# Fitting a helical minibinder to a legume reductase

How does a helical protein grip a site built largely from loops? This one, on a putative monodehydroascorbate reductase (NADH) from the legume family, mixes greasy side chains with charges and exposed backbone. A binder has to cover the nonpolar parts while replacing the hydrogen bonds that polar groups lose when water leaves.

The target sequence: MEGQEYLKKSKVIKIDSKKSWEHYISYATNQSYPVVVHFSAFWCVPSIQMNPFFQELASNYQDVLFLTLDVDEVKEIASKMEIKAIPTFLFLNGGTLVDKIVGANPDEIRKRVDHFIQSTPS

The starting minibinder, 93 residues long: SAMLRRAGERYERIVADLRAAVRASDLAGIRRVLEELSAAQSDVAAESARLDVSDEEWEQVPAQNRSVSARSIAILRTNPLARPFLREFFGLN

All structures and binding effects here are computed predictions, not laboratory measurements. Each mutant is built from the best design so far and compared with it.

## Around the target's Val45 and Lys84

Leu37, on the binder's second helix, rests against the target's Val45. What affinity change is expected with methionine in place of Leu37? A decrease, so leucine stays. Methionine still reaches Val45, but its more flexible chain may fit less snugly.

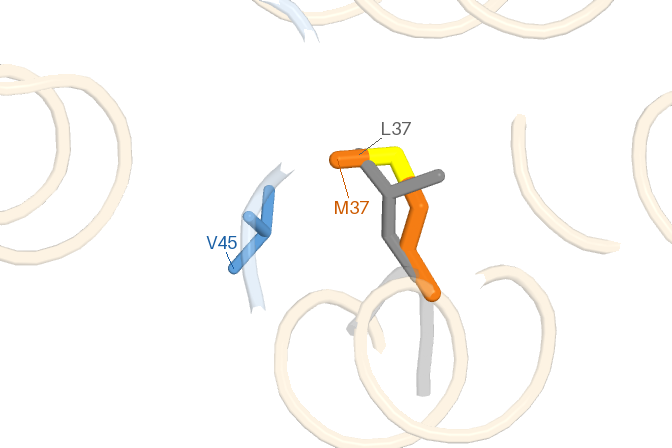
Methionine in place of Leu37 beside target Val45, with the old side chain gray, the new one orange and the target's residues blue. Each close-up shows one of several predicted models, with close polar atoms joined by dashes; a bond that most other predictions lack is treated as absent in the text.

Consider methionine in place of Trp58, a third-helix residue that covers the target's Lys84, Ala85 and Ile86 and hydrogen-bonds to its Ile83 backbone. Does this raise, lower or preserve predicted binding? It roughly preserves it, and tryptophan stays. Methionine touches only Lys84, and the binder's Asp55 loses its salt bridge to that lysine. The contacts don't explain why this costs so little.

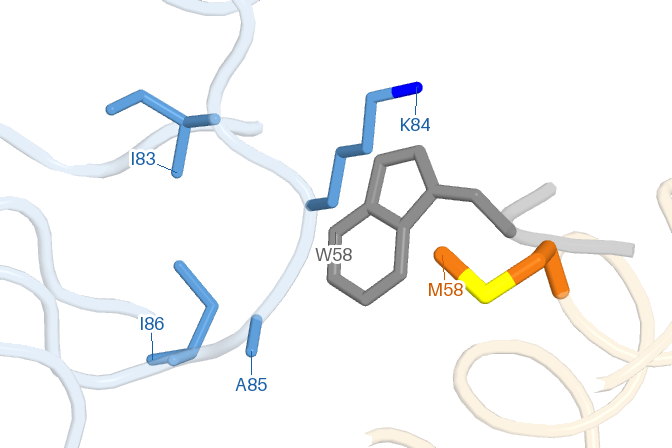
Methionine in place of Trp58, with target Ile83, Lys84, Ala85 and Ile86.

The second helix's Gln41 hydrogen-bonds to the target backbone at Trp43 and Val45 and leans on Pro46. Which is predicted to bind more strongly, the mutant with tryptophan in place of Gln41 or the best design so far? The latter, by a wide margin. The mutant finds no reliable placement, probably because a bulky ring cannot reproduce the amide's hydrogen bonds.

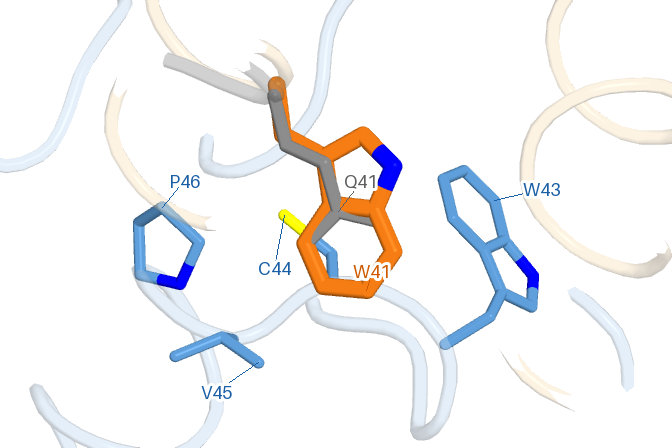
Tryptophan in place of Gln41, with target Trp43 through Pro46.

## The target's Phe42 to Gln49 stretch

One mutant combines arginine in place of Glu9, valine in place of Ile30 and arginine in place of Ala70, on the first, second and third helices respectively. None of the old residues keeps contact with the target. Does the trio tend to improve or spoil predicted binding? It improves it, and all three edits carry forward. Arg70 grazes the target's Phe42 while the others still make no lasting contact, so no single edit can take the credit.

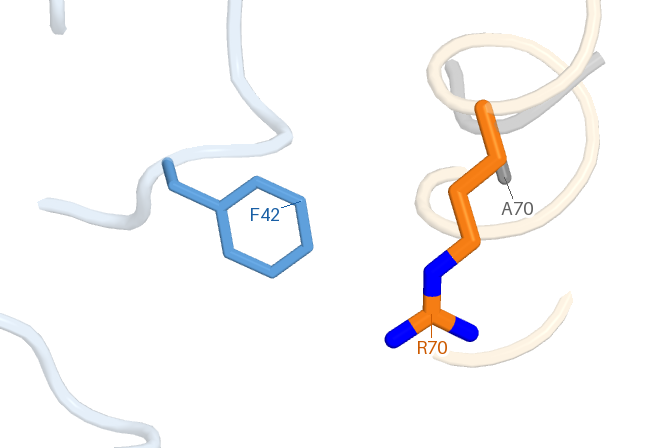
Arginine in place of Ala70, near target Phe42.

What does glutamate in place of Gln41, the binder's link to the target's Trp43 and Val45 backbone, do to predicted affinity? It lowers it sharply, leaving no dependable binding arrangement. Glutamate is nearly the same shape, so the likely trouble is chemical: it brings a charge and cannot donate a hydrogen bond.

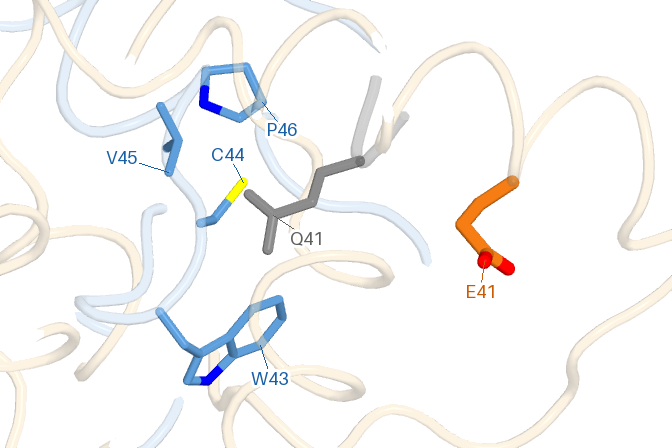
Glutamate in place of Gln41, overlaid on the earlier design's pose, with target Trp43 through Pro46.

Phe89, on the fourth helix, lies against the target's Val45 and Gln49. Is aspartate in place of Phe89 predicted to be an improvement? No, it is a large step backward. Both Asp89 and the binder's Glu35 now hydrogen-bond to Gln49, but that apparently cannot repay the lost nonpolar cover on Val45.

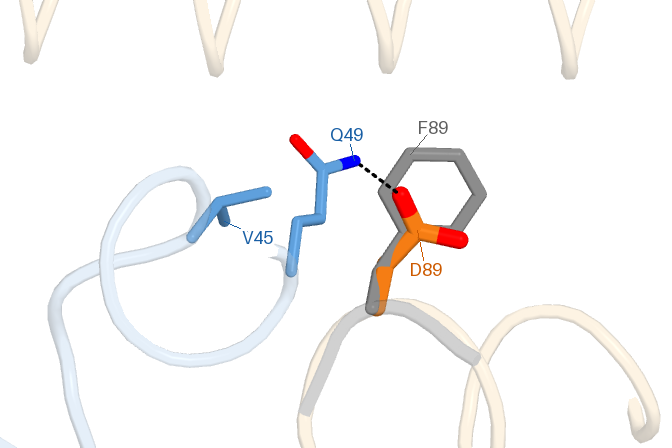
Aspartate in place of Phe89, with target Val45 and Gln49.

In the best design so far, the second helix's Glu35 has no regular partner on the target. What affinity change is expected with arginine in place of Glu35? An increase, and the edit is kept. Arginine has no regular partner either, so contacts don't explain the gain; longer-range electrostatics might.

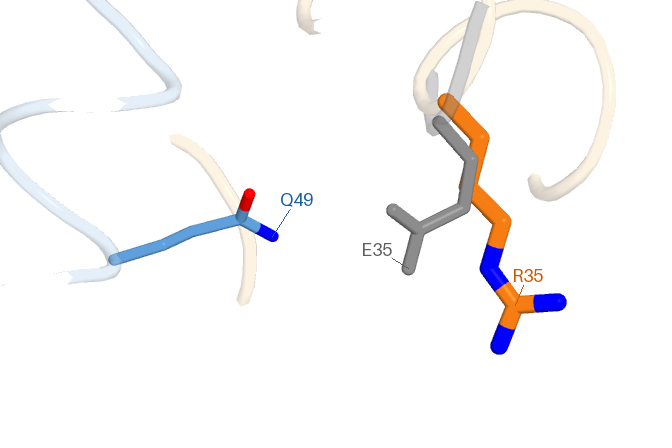
Arginine in place of Glu35, with target Gln49.

## The target's Lys84 loop and Val102

Consider valine in place of Ala45, alanine in place of Ser48 and phenylalanine in place of Ala49, all on the binder's second helix. Ala45 skims the target's Ala85, Ile86 and Val102, Ser48 hydrogen-bonds to its Lys84 backbone, and Ala49 meets its Val102. Does the set raise, lower or preserve predicted binding? It lowers it.

The new valine and phenylalanine keep the old partners, while Ala48 loses touch. The binder's Val53 loses its backbone bond to Lys84, and Trp58 loses its Ile83 bond and Ile86 contact. Binder Ser42 and Ile73 newly reach target Pro46 and Phe42, respectively. The binder may be tilting away from the loop, though no one edit can be blamed.

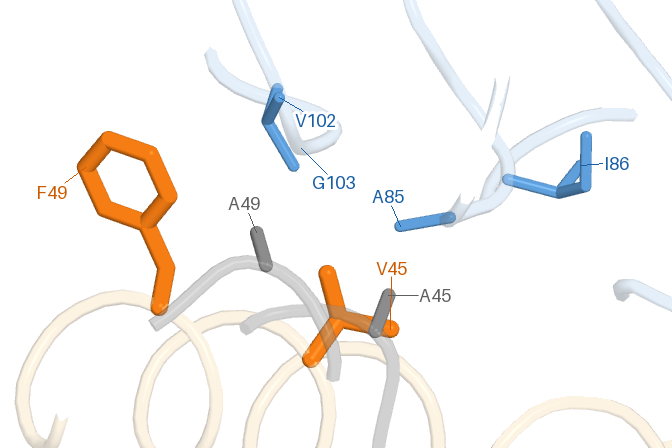
Valine in place of Ala45 and phenylalanine in place of Ala49, with target Ala85, Ile86, Val102 and Gly103.

Now put tryptophan in place of Ser48, the serine bonded to the target's Lys84 backbone. Which should bind more strongly, this mutant or the best design so far? The prediction heavily favors the existing design. Trp48 makes no lasting contact, binder Val53 loses its Lys84 bond, and Trp58 leaves target Ala85 and Ile86. The large ring plausibly pries this edge open.

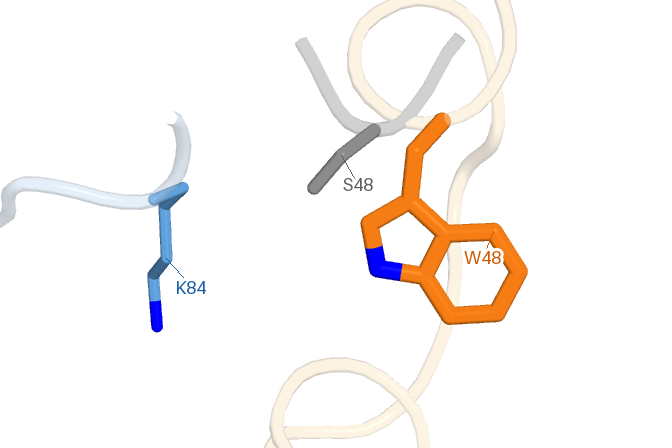
Tryptophan in place of Ser48, with target Lys84.

## Across the face around Trp43 and Val45

The binder's Leu37 touches target Val45, Gln41 holds the neighboring backbone, and the third helix's Arg66 lies on target Phe42 and Trp43 while salt-bridging to Asp72. Do glutamate in place of Leu37, isoleucine in place of Gln41 and leucine in place of Arg66 together improve or spoil predicted binding? They spoil it badly, and no convincing complex emerges. Each edit changes the chemistry of an existing contact, so any could contribute.

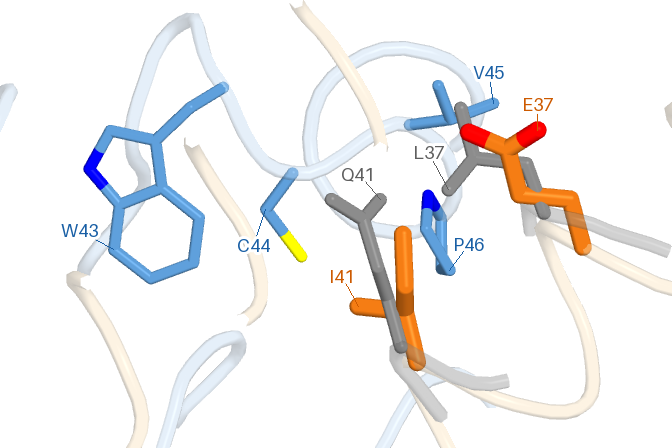
Isoleucine in place of Gln41 and glutamate in place of Leu37, with target Trp43 through Pro46.

The binder's Trp58 spans target Ile83 through Ile86, Arg70 brushes Phe42, and Phe89 covers Val45 and Gln49. What do aspartate in place of Trp58, phenylalanine in place of Arg70 and tryptophan in place of Phe89 do to modelled affinity? They lower it greatly, and the binder's placement becomes uncertain. A buried charge at 58 or crowding at 89 could be responsible, but the effects cannot be separated.

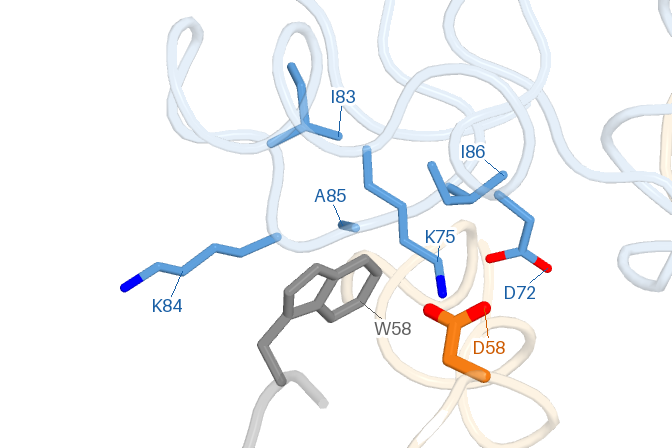
Aspartate in place of Trp58, overlaid on the earlier design's pose, with target Asp72, Lys75 and Ile83 through Ile86.

Glu88, on the fourth helix, only just reaches the target's Gln49. Is leucine in place of Glu88 predicted to be an improvement? No, it is a major setback, with no trustworthy bound structure. So faint a contact does not account for so large a loss.

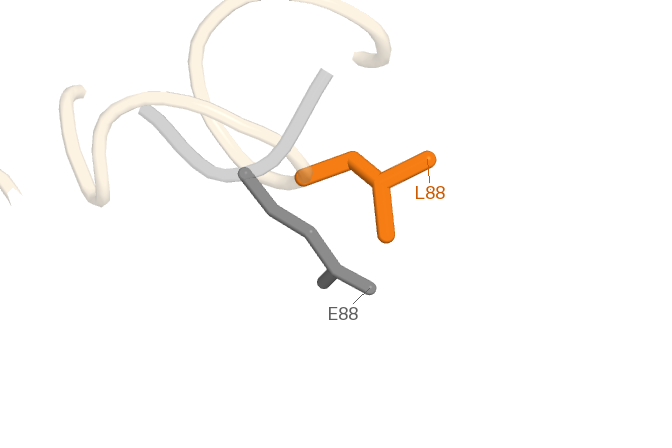
Leucine in place of Glu88, with no target residue close enough to draw.

The second helix's Ser38 touches target Val45 and hydrogen-bonds to Gln49; the binder's Glu88 skims Gln49, and Phe89 contacts both. What affinity change is expected with tyrosine in place of Ser38, glutamine in place of Glu88 and arginine in place of Phe89? A steep decrease. The mutant has no settled position, perhaps because bulk and charge arrive together around nonpolar Val45.

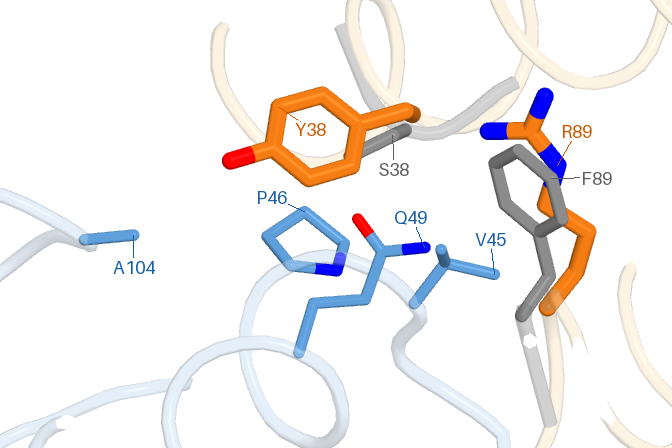
Tyrosine in place of Ser38 and arginine in place of Phe89, with target Val45, Pro46, Gln49 and Ala104.

Consider tyrosine in place of Gln41, whose amide bonds to the target backbone beside Pro46. Does it raise, lower or preserve predicted binding? It lowers it severely, with no clear way to dock. Tyrosine can donate and accept hydrogen bonds, but presumably not with glutamine's compact geometry.

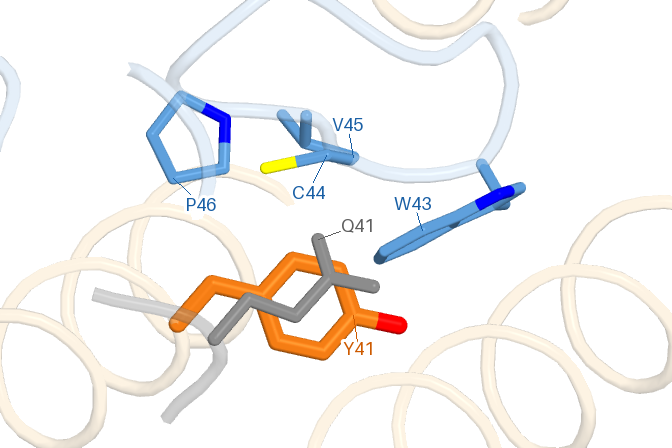
Tyrosine in place of Gln41, with target Trp43 through Pro46.

## The target's aromatic pair and the binder's scaffold

Pro62, on the third helix, sits against the target's Trp43. Which is predicted to bind more strongly, the mutant with methionine in place of Pro62 or the best design so far? The mutant appears stronger, and the edit carries forward. Met62 keeps the Trp43 contact, although binder Ser38 loses its hydrogen bond to target Gln49. Methionine may mold better to the ring, or removing proline may steady the helix.

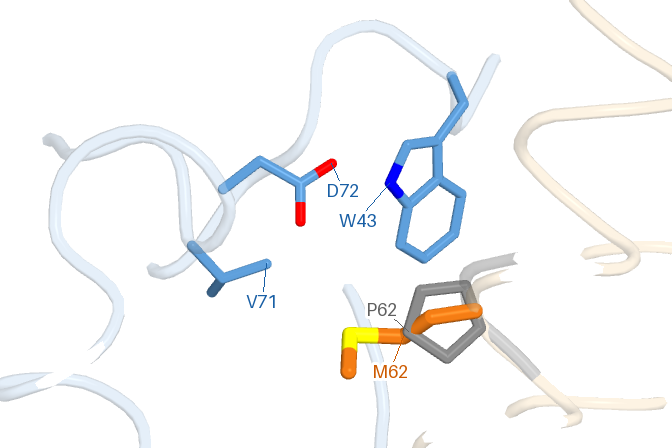
Methionine in place of Pro62, with target Trp43, Val71 and Asp72.

The binder's Arg70 now rests on the target's Phe42. Does lysine in place of Arg70 tend to improve or spoil predicted binding? It seems to do neither, and arginine stays. Lysine meets the same ring, suggesting that either long, positive side chain serves.

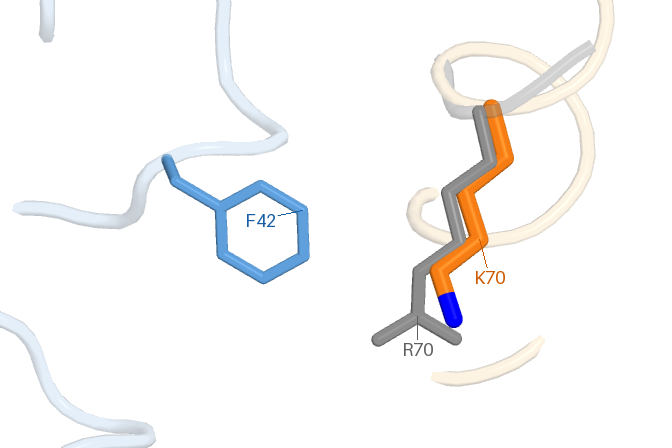
Lysine in place of Arg70, with target Phe42.

The second helix's Val30 makes no persistent target contact. What does isoleucine in place of Val30, restoring the starting residue, do to predicted affinity? Nothing meaningful, so valine remains. Isoleucine also stays off the target, which suggests that the earlier trio's gain comes from Arg9, Arg70 or both.

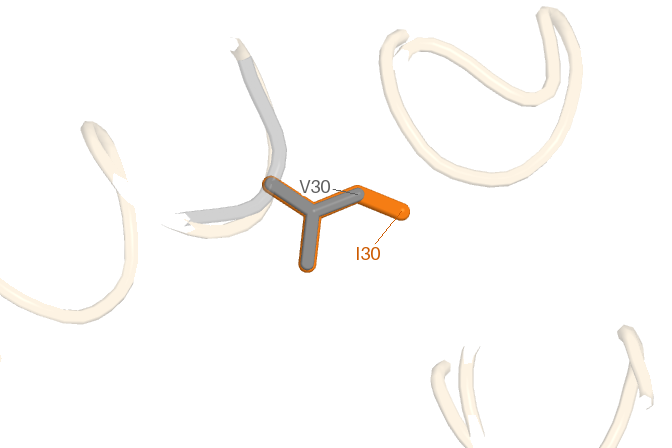
Isoleucine in place of Val30, with no target residue close enough to draw.

## The whole interface

The best design overall: SAMLRRAGRRYERIVADLRAAVRASDLAGVRRVLRELSAAQSDVAAESARLDVSDEEWEQVMAQNRSVSRRSIAILRTNPLARPFLREFFGLN

It carries Arg9, Val30, Arg35, Met62 and Arg70, and is predicted to bind far better than the start, with a confidently modelled interface.

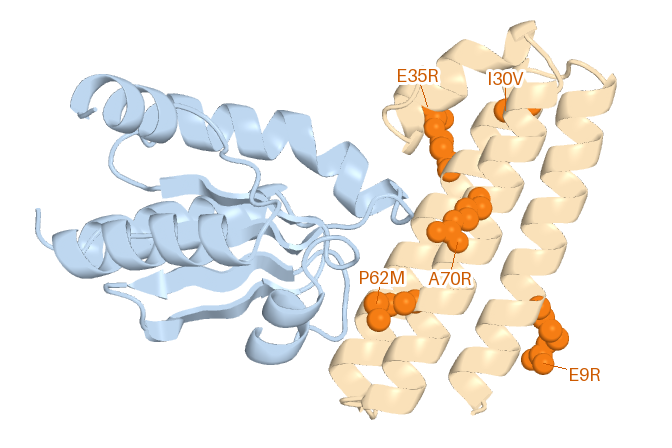
The final complex, with the target pale blue, the binder pale orange and side chains that differ from the start as orange spheres.

The predictions most clearly favor glutamine at binder position 41, bonded to the target's Trp43 and Val45 backbone. Around Val45 they favor nonpolar cover from Leu37 and Phe89, accompanied by Phe90 and a small Ser38. The target's Phe42 and Trp43 are wrapped by the binder's Met62, Asn65, Arg66, Ser69 and Arg70, with Arg66 also pairing with target Asp72. Here methionine is preferred over proline at 62, and lysine serves about as well as arginine at 70.

At the target's Lys84 loop, the favored design uses a small hydrogen-bonding Ser48 alongside Val53, Asp55 and Trp58, with methionine tolerated at 58. Outside the firm contacts, the predictions prefer arginine over glutamate at 35 and glutamate over leucine at 88. They argue against aromatic or acidic replacements at 41, bulk at 48, and trading the ring at 89 for a negative charge.